Interviewer: The target is the nucleoid-associated protein YbaB from Streptosporangiaceae: MEEHELLGLAERLPEALAEMEAAVEAWSGRRFHGTADEGRVVATVDALGSLLDLEIHVLSRRRLDGASLGEAVVAAVGAAEEAAARAKDEMMHGLRLGSLPSLGELLGGARRDFERRSGFPA

The starting binder is: MSLEEFIEVMRRFHRIAKRIRRVLEERGGGEDVDREDDRALRRLARIAVIIFPDSDVDVDEIVEFIKSQ

Predicted structure:
Amino acid sequence: MEEHELLGLAERLPEALAEMEAAVEAWSGRRFHGTADEGRVVATVDALGSLLDLEIHVLSRRRLDGASLGEAVVAAVGAAEEAAARAKDEMMHGLRLGSLPSLGELLGGARRDFERRSGFPA
Amino acid sequence: MSLEEFIEVMRRFHRIAKRIRRVLEERGGGEDVDREDDRALRRLARIAVIIFPDSDVDVDEIVEFIKSQ
């Protein structure tokens, strides 16, 4: 790699890092909701899928037996967790494999395909 | 994407920093590049810990692993 190409890369690396940090930070602050029983049971999870809140409308408590209420809770939580998992996948795809493949091209097209080896899905 | 794949990205970054250090060594600035490399590796390692919470590794472990390669 020629010196001017290497120094040009040094200028772009801080920008790529800042972009990645911004994407991760934006994702990490997100909350995800899942519902069941026609919206009367609502679960909220954080970006990693950990349960933060569970809201059960009084009508669900009055109209569902214990087994059905339990199934509604499981369904609401599962939906919230799946939404969080999709958002994480989208964030990881949106992390700059475009920027990182561009960096890989600048590095002379590493034979181990930097794109696939970087761990950012294509 | 796995933690191992993310670490490979970090390893590539570190190699680039070492090349930059070599270019700048005769001009004065190699120590500044080393500090910036360490800081960048720690920022990347923090991202990795956030993305892969089940990995049971910390920032220091990841950075030292990269530097030992």
């Amino acid at each position: 790699m020629e010196e001017h190409e290497l120094l040009g890369l040094a200028e772009r690396l801080p920008e790529a890092l800042a972009e990645m940090e911004a994407a991760v930070e934006a994702w990490s602050g997100r909350r995800f909701h899942g519902t069941a029983d026609e919206g009367r049971v609502v679960a909220t999870v954080d970006a990693l899928g950990s349960l933060l809140d569970l809201e059960i409308h009084v009508l669900s408590r009055r109209r569902l037996d214990g087994a059905s209420l339990g199934e509604a809770v499981v369904a609401a939580v599962g939906a919230a967790e799946e939404a969080a998992a999709r958002a994480k996948d989208e964030m990881m795809h949106g992390l700059r494999l475009g920027s990182l493949p561009s960096l890989g091209e600048l590095l002379g097209g590493a034979r181990r395909d930097f794109e696939r080896r970087s761990g950012f899905p294509a | 994407m796995s933690l191992e794949e993310f670490i490979e990205v970090m390893r590539r970054f570190h190699r680039i920093a070492k090349r930059i250090r070599r270019v700048l060594e005769e001009r004065g600035g190699g120590e500044d590049v080393d500090r910036e490399d360490d800081r960048a590796l720690r920022r990347l390692a923090r991202i990795a810990v956030i993305i892969f919470p089940d990995s049971d590794v910390d920032v220091d472990e990841i950075v030292e692993f990269i530097k030992s390669q």

Designer: Every structure and binding outcome here is computed, not measured.

Interviewer: What happens with M to P at position 1, F to I at position 6, E to R at position 8 and S to V at position 55?

Designer: Predicted binding is about level, so the starting binder remains the working design. In a shifted pose, binder P1 adds target L95 and L100 to M92, while binder I6 loses target M20, perhaps offsetting that. Positions 8 and 55 make no lasting contact.

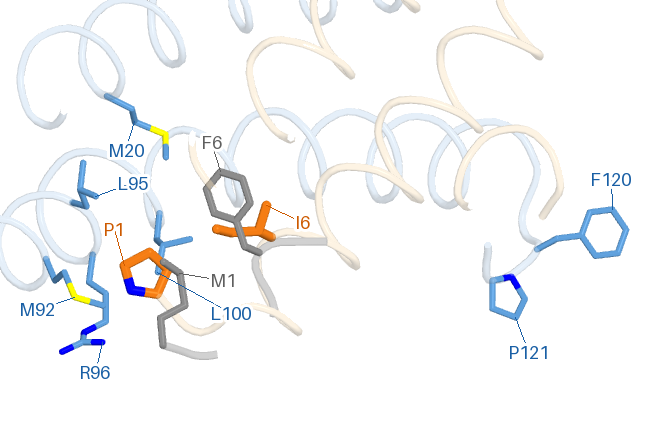
M to P at position 1 and F to I at position 6 (old gray, new orange), with target M20, M92 and L95 in blue. Each close-up shows one of several predicted models, with close polar atoms joined by dashes; the text counts only contacts that most of the models share.

Interviewer: And V to I at position 9, A to F at position 40 and I to V at position 50?

Designer: A large predicted gain makes this the working design. Binder F40 rests against target L17, which alanine only grazed, while binder I9 brushes target L95 instead of L100 and binder V50 settles on target V24. The pose moves, bringing binder M10 onto target M20 and binder F13 onto target A16 and L17. Fuller hydrophobic coverage may explain it, though no substitution is isolated.

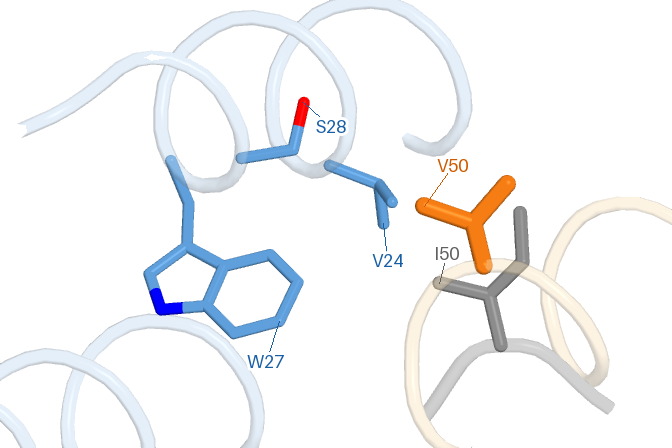
I to V at position 50, with target V24, W27 and S28.

Interviewer: What about M to F at position 1, R to V at position 12 and V to L at position 50?

Designer: That mutant is predicted to bind worse. Binder F1 reaches target L95 and L107, but the binder shifts, and its M10 and F13 surrender their recently gained contacts, which may matter more.

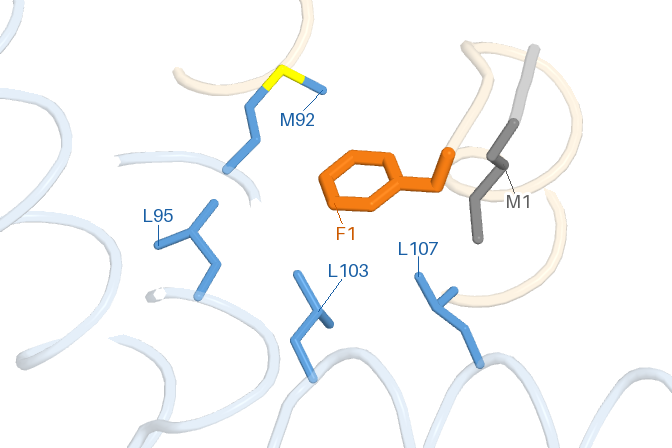
M to F at position 1, the old binder overlaid on the new pose, with target M92, L95 and L107.

Interviewer: F to W at position 6, F to L at position 13 and I to V at position 51?

Designer: Predicted affinity hardly moves, so the working design stays. Binder W6 retains target M92 and L95, binder V51 loses target M91, and binder L13 keeps only target L103. The contacts don't explain why these losses cost so little.

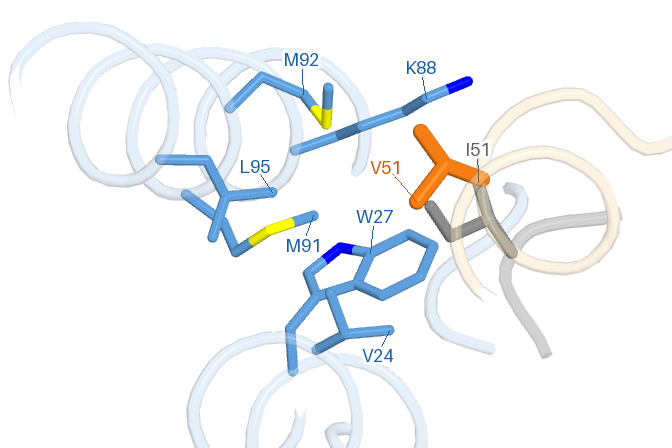
I to V at position 51, with target V24, K88, M91 and M92.

Interviewer: How about F to Y at position 13, R to W at position 19, R to F at position 27 and P to Y at position 53?

Designer: Predicted affinity falls sharply, and no reliable pose emerges. Binder F13 sits among hydrophobic target residues, including L13, L17 and M20, where a hydroxyl may be unwelcome, but the other substitutions could be responsible.

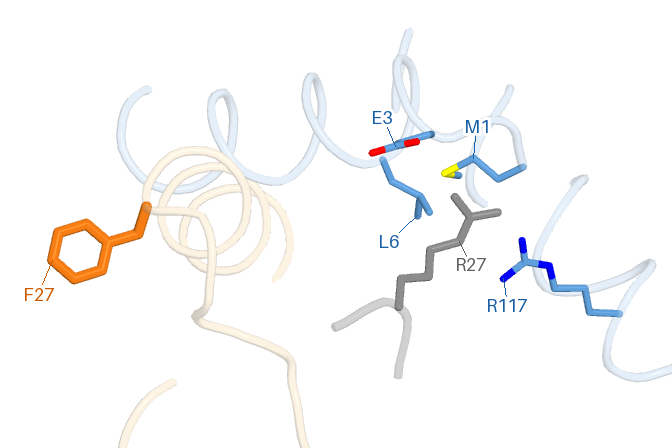
R to F at position 27, overlaid on the earlier pose, with target E3 and L6.

Interviewer: M to F at position 1, L to M at position 44 and I to V at position 51?

Designer: This comes out far behind in the prediction, its placement uncertain. Binder L44 ordinarily meets target L17. Binder V51 was tolerated in another combination, so suspicion leans toward F1, M44 or their combined effect.

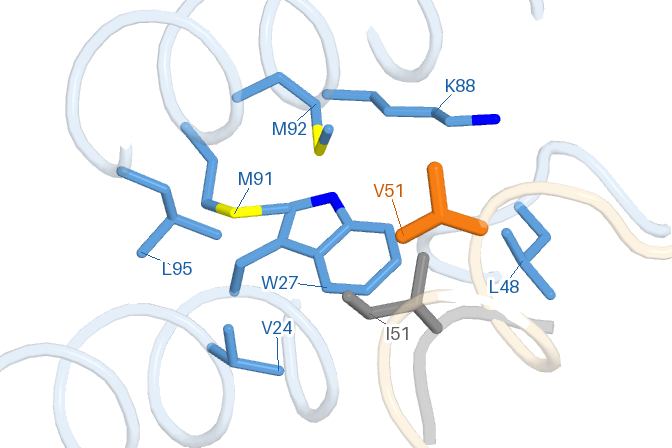
I to V at position 51, with target V24, L48 and M92.

Interviewer: And R to M at position 12, A to L at position 17 and R to P at position 43?

Designer: It is a predicted loss. The salt bridge from binder R43 to target E21 disappears, and binder M10 and F13 lose packing. Proline may also distort the binder's second helix.

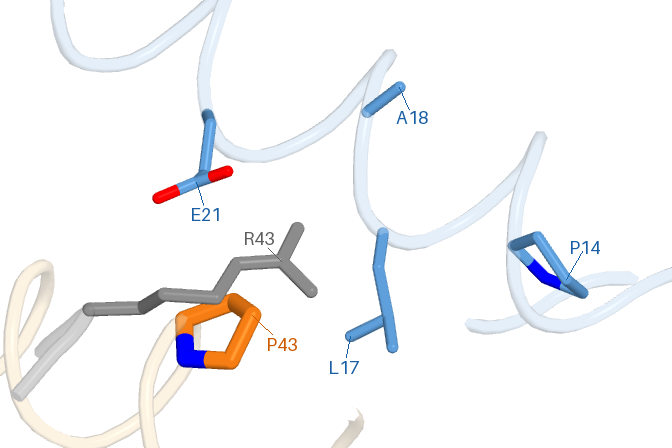
R to P at position 43, with target L17 and E21.

Interviewer: What of F to W at position 13, I to H at position 20, V to Y at position 23 and L to W at position 24?

Designer: The mutant is predicted to bind far worse. In an altered pose, binder W13 misses target A16, L17 and M20. Binder H20 only skims the surface, where isoleucine nestled against target L9, A10 and L13. Added bulk and polarity probably spoil the fit.

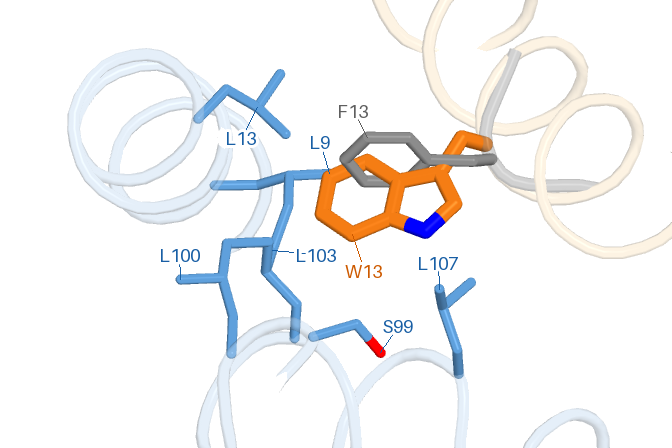
F to W at position 13, the old binder overlaid on the new pose, with target L13, L103 and L107.

Interviewer: M to R at position 10, I to L at position 20, R to E at position 27 and P to A at position 53?

Designer: That brings a large predicted loss, without a trustworthy pose. Binder M10 normally lies against target M20, and a charge may suit that nonpolar spot poorly.

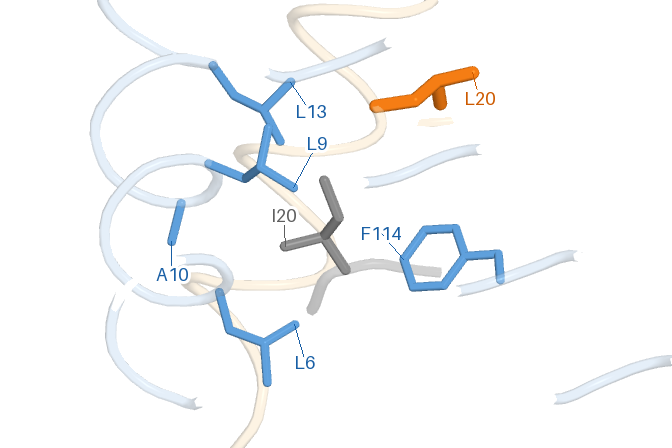
I to L at position 20, overlaid on the earlier pose, with target L9, A10 and L13.

Interviewer: How about V to A at position 23, E to R at position 26, A to I at position 48 and V to T at position 50?

Designer: Predicted affinity rises, and this becomes the working design. Binder A23 fits against target L6, which valine only brushed, and binder T50 keeps target V24. Binder M1 gains a backbone hydrogen bond to target D89. Binder R26 and I48 have no consistent target partner, and the credit can't be divided.

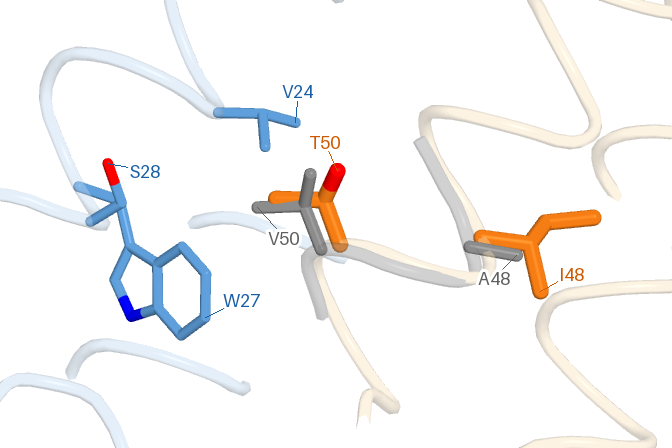
V to T at position 50 and A to I at position 48, with target V24 and W27.

Interviewer: A to Y at position 17, R to V at position 27, R to A at position 43 and I to W at position 47?

Designer: Predicted binding is much worse, with no dependable placement. The mutant removes binder R27, which hydrogen-bonds to target M1's backbone, and the salt bridge to target E21. Tryptophan might also crowd target M20 and E21.

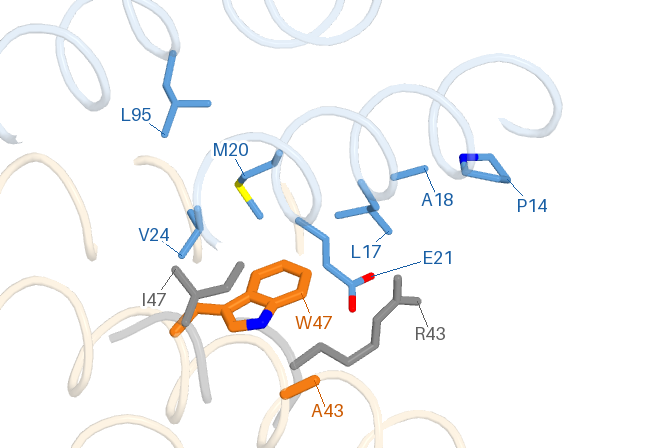
I to W at position 47 and R to A at position 43, with target L17, M20 and E21.

Interviewer: And M to P at position 1, I to V at position 9 and L to Y at position 24?

Designer: The prediction is roughly a tie, so nothing carries forward. Binder P1 keeps target M92 and H93 but loses the bond to D89. Binder V9 lets go of target R96, while binder Y24 covers target L6, L7 and A10 as leucine does.

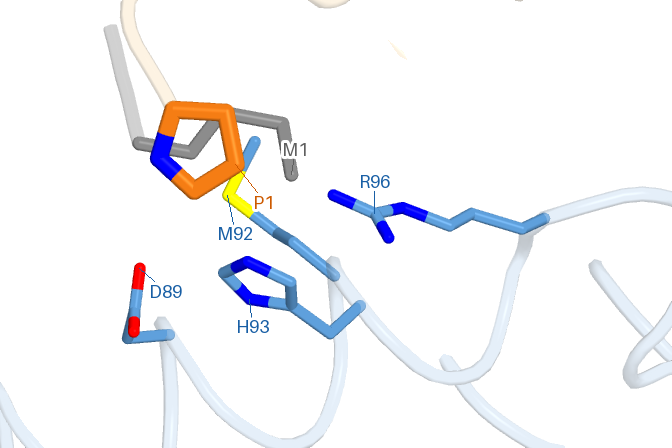
M to P at position 1, with target D89, M92 and H93.

Interviewer: M to P at position 1, now with I to L at position 16 and G to L at position 29?

Designer: Predicted affinity holds steady, and the working design stands. Binder P1 behaves as before, binder L16 leaves target F120, and binder L29 grazes target E3 and L7. The bond to target D89 appears dispensable.

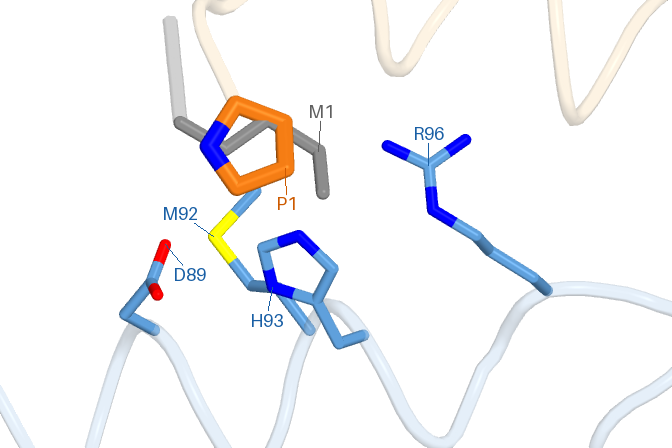
M to P at position 1, with target M92, H93 and R96.

Interviewer: What about I to Y at position 9, R to F at position 12, R to Q at position 19 and I to N at position 51?

Designer: Predicted affinity drops steeply, leaving the pose unresolved. Binder I51 lies among target V24, M91 and M92, where polar asparagine plausibly fits badly.

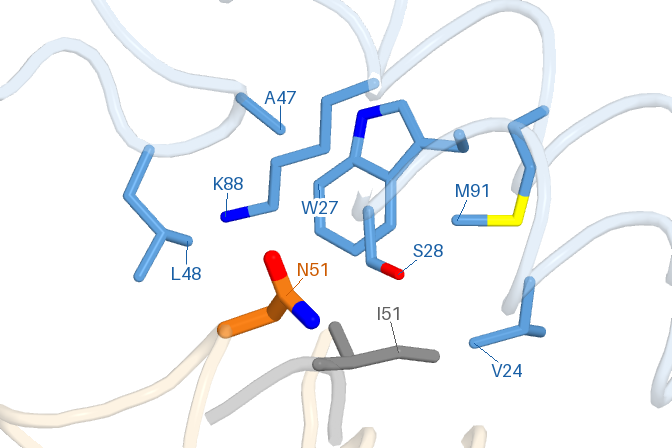
I to N at position 51, with target V24, K88 and M91.

Interviewer: I to L at position 16, F to A at position 40 and L to F at position 44?

Designer: The predicted loss is large. Binder A40 scarcely reaches target L17. Although binder F44 adds target M20, the pose changes and binder M1 and F6 leave target M92. The ring at 44 apparently cannot replace the one at 40.

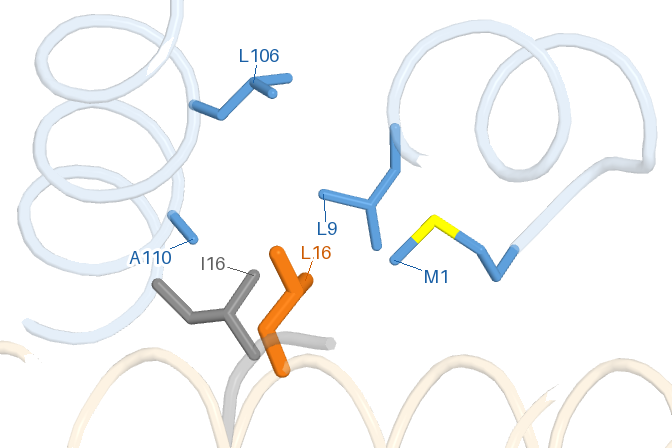
I to L at position 16, the old binder overlaid on the new pose, with target L9 and L106.

Interviewer: And R to M at position 19, A to Y at position 23, R to Y at position 43 and I to M at position 51?

Designer: It lands far behind in the prediction, with no credible pose. Removing binder R19 could ease repulsion from target R117, but the salt bridge to target E21 goes too, and binder Y23 may crowd target L6.

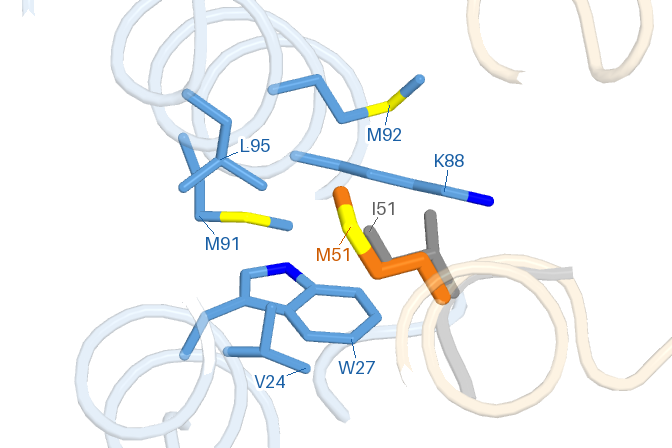
I to M at position 51, overlaid on the earlier pose, with target V24, M91 and M92.

Interviewer: R to E at position 19, L to I at position 24 and R to F at position 43?

Designer: This mutant is predicted to bind worse. Binder E19 meets target L6, but binder I24 keeps only target A10, and binder F43 touches target E21 without pairing charges. A new salt bridge from binder R26 to target E3 seemingly fails to compensate.

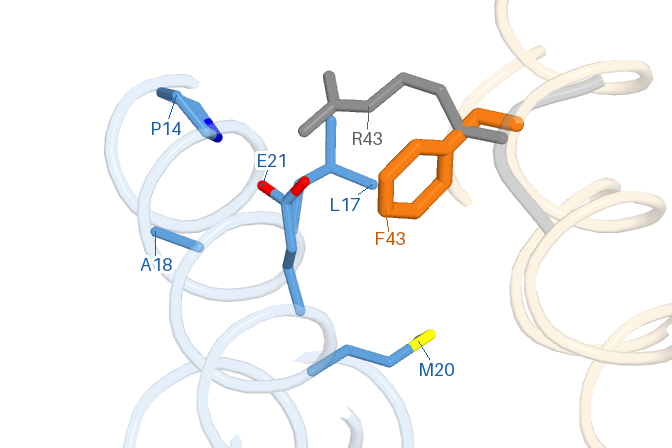
R to F at position 43, with target L17 and E21.

Interviewer: Which design is best overall?

Designer: The working design, carrying I9, A23, R26, F40, I48 and T50, is predicted to bind far better than the start: MSLEEFIEIMRRFHRIAKRIRRALERRGGGEDVDREDDRFLRRLARIIVTIFPDSDVDVDEIVEFIKSQ

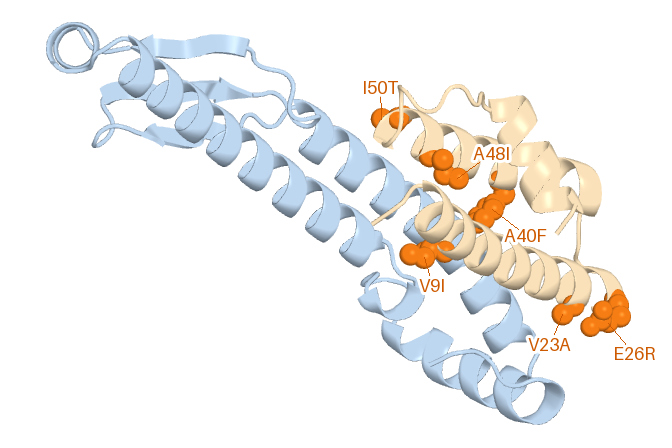
The final complex, with the target pale blue, the binder pale orange and side chains differing from the start as orange spheres.

Interviewer: What does this target want from a binder?

Designer: The predictions favor broad hydrophobic coverage. Binder F13, F40 and L44 gather around target L17, while binder M10 and I47 cover target M20. Binder I20, a small A23 and L24 fit the stretch from target L6 to L13. Binder M1, F6, I51 and F52 meet target M92, with I51 also making a backbone hydrogen bond to target K88. Arginine at binder position 43 complements target E21, and every mutant replacing it falls behind.

They disfavor combinations that put polar side chains at binder positions 10, 20 or 51, enlarge 13 or 23, or shrink 40. Proline at 1, leucine at 13 and tyrosine at 24 appear tolerated. Because the substitutions come in groups, each preference remains an inference.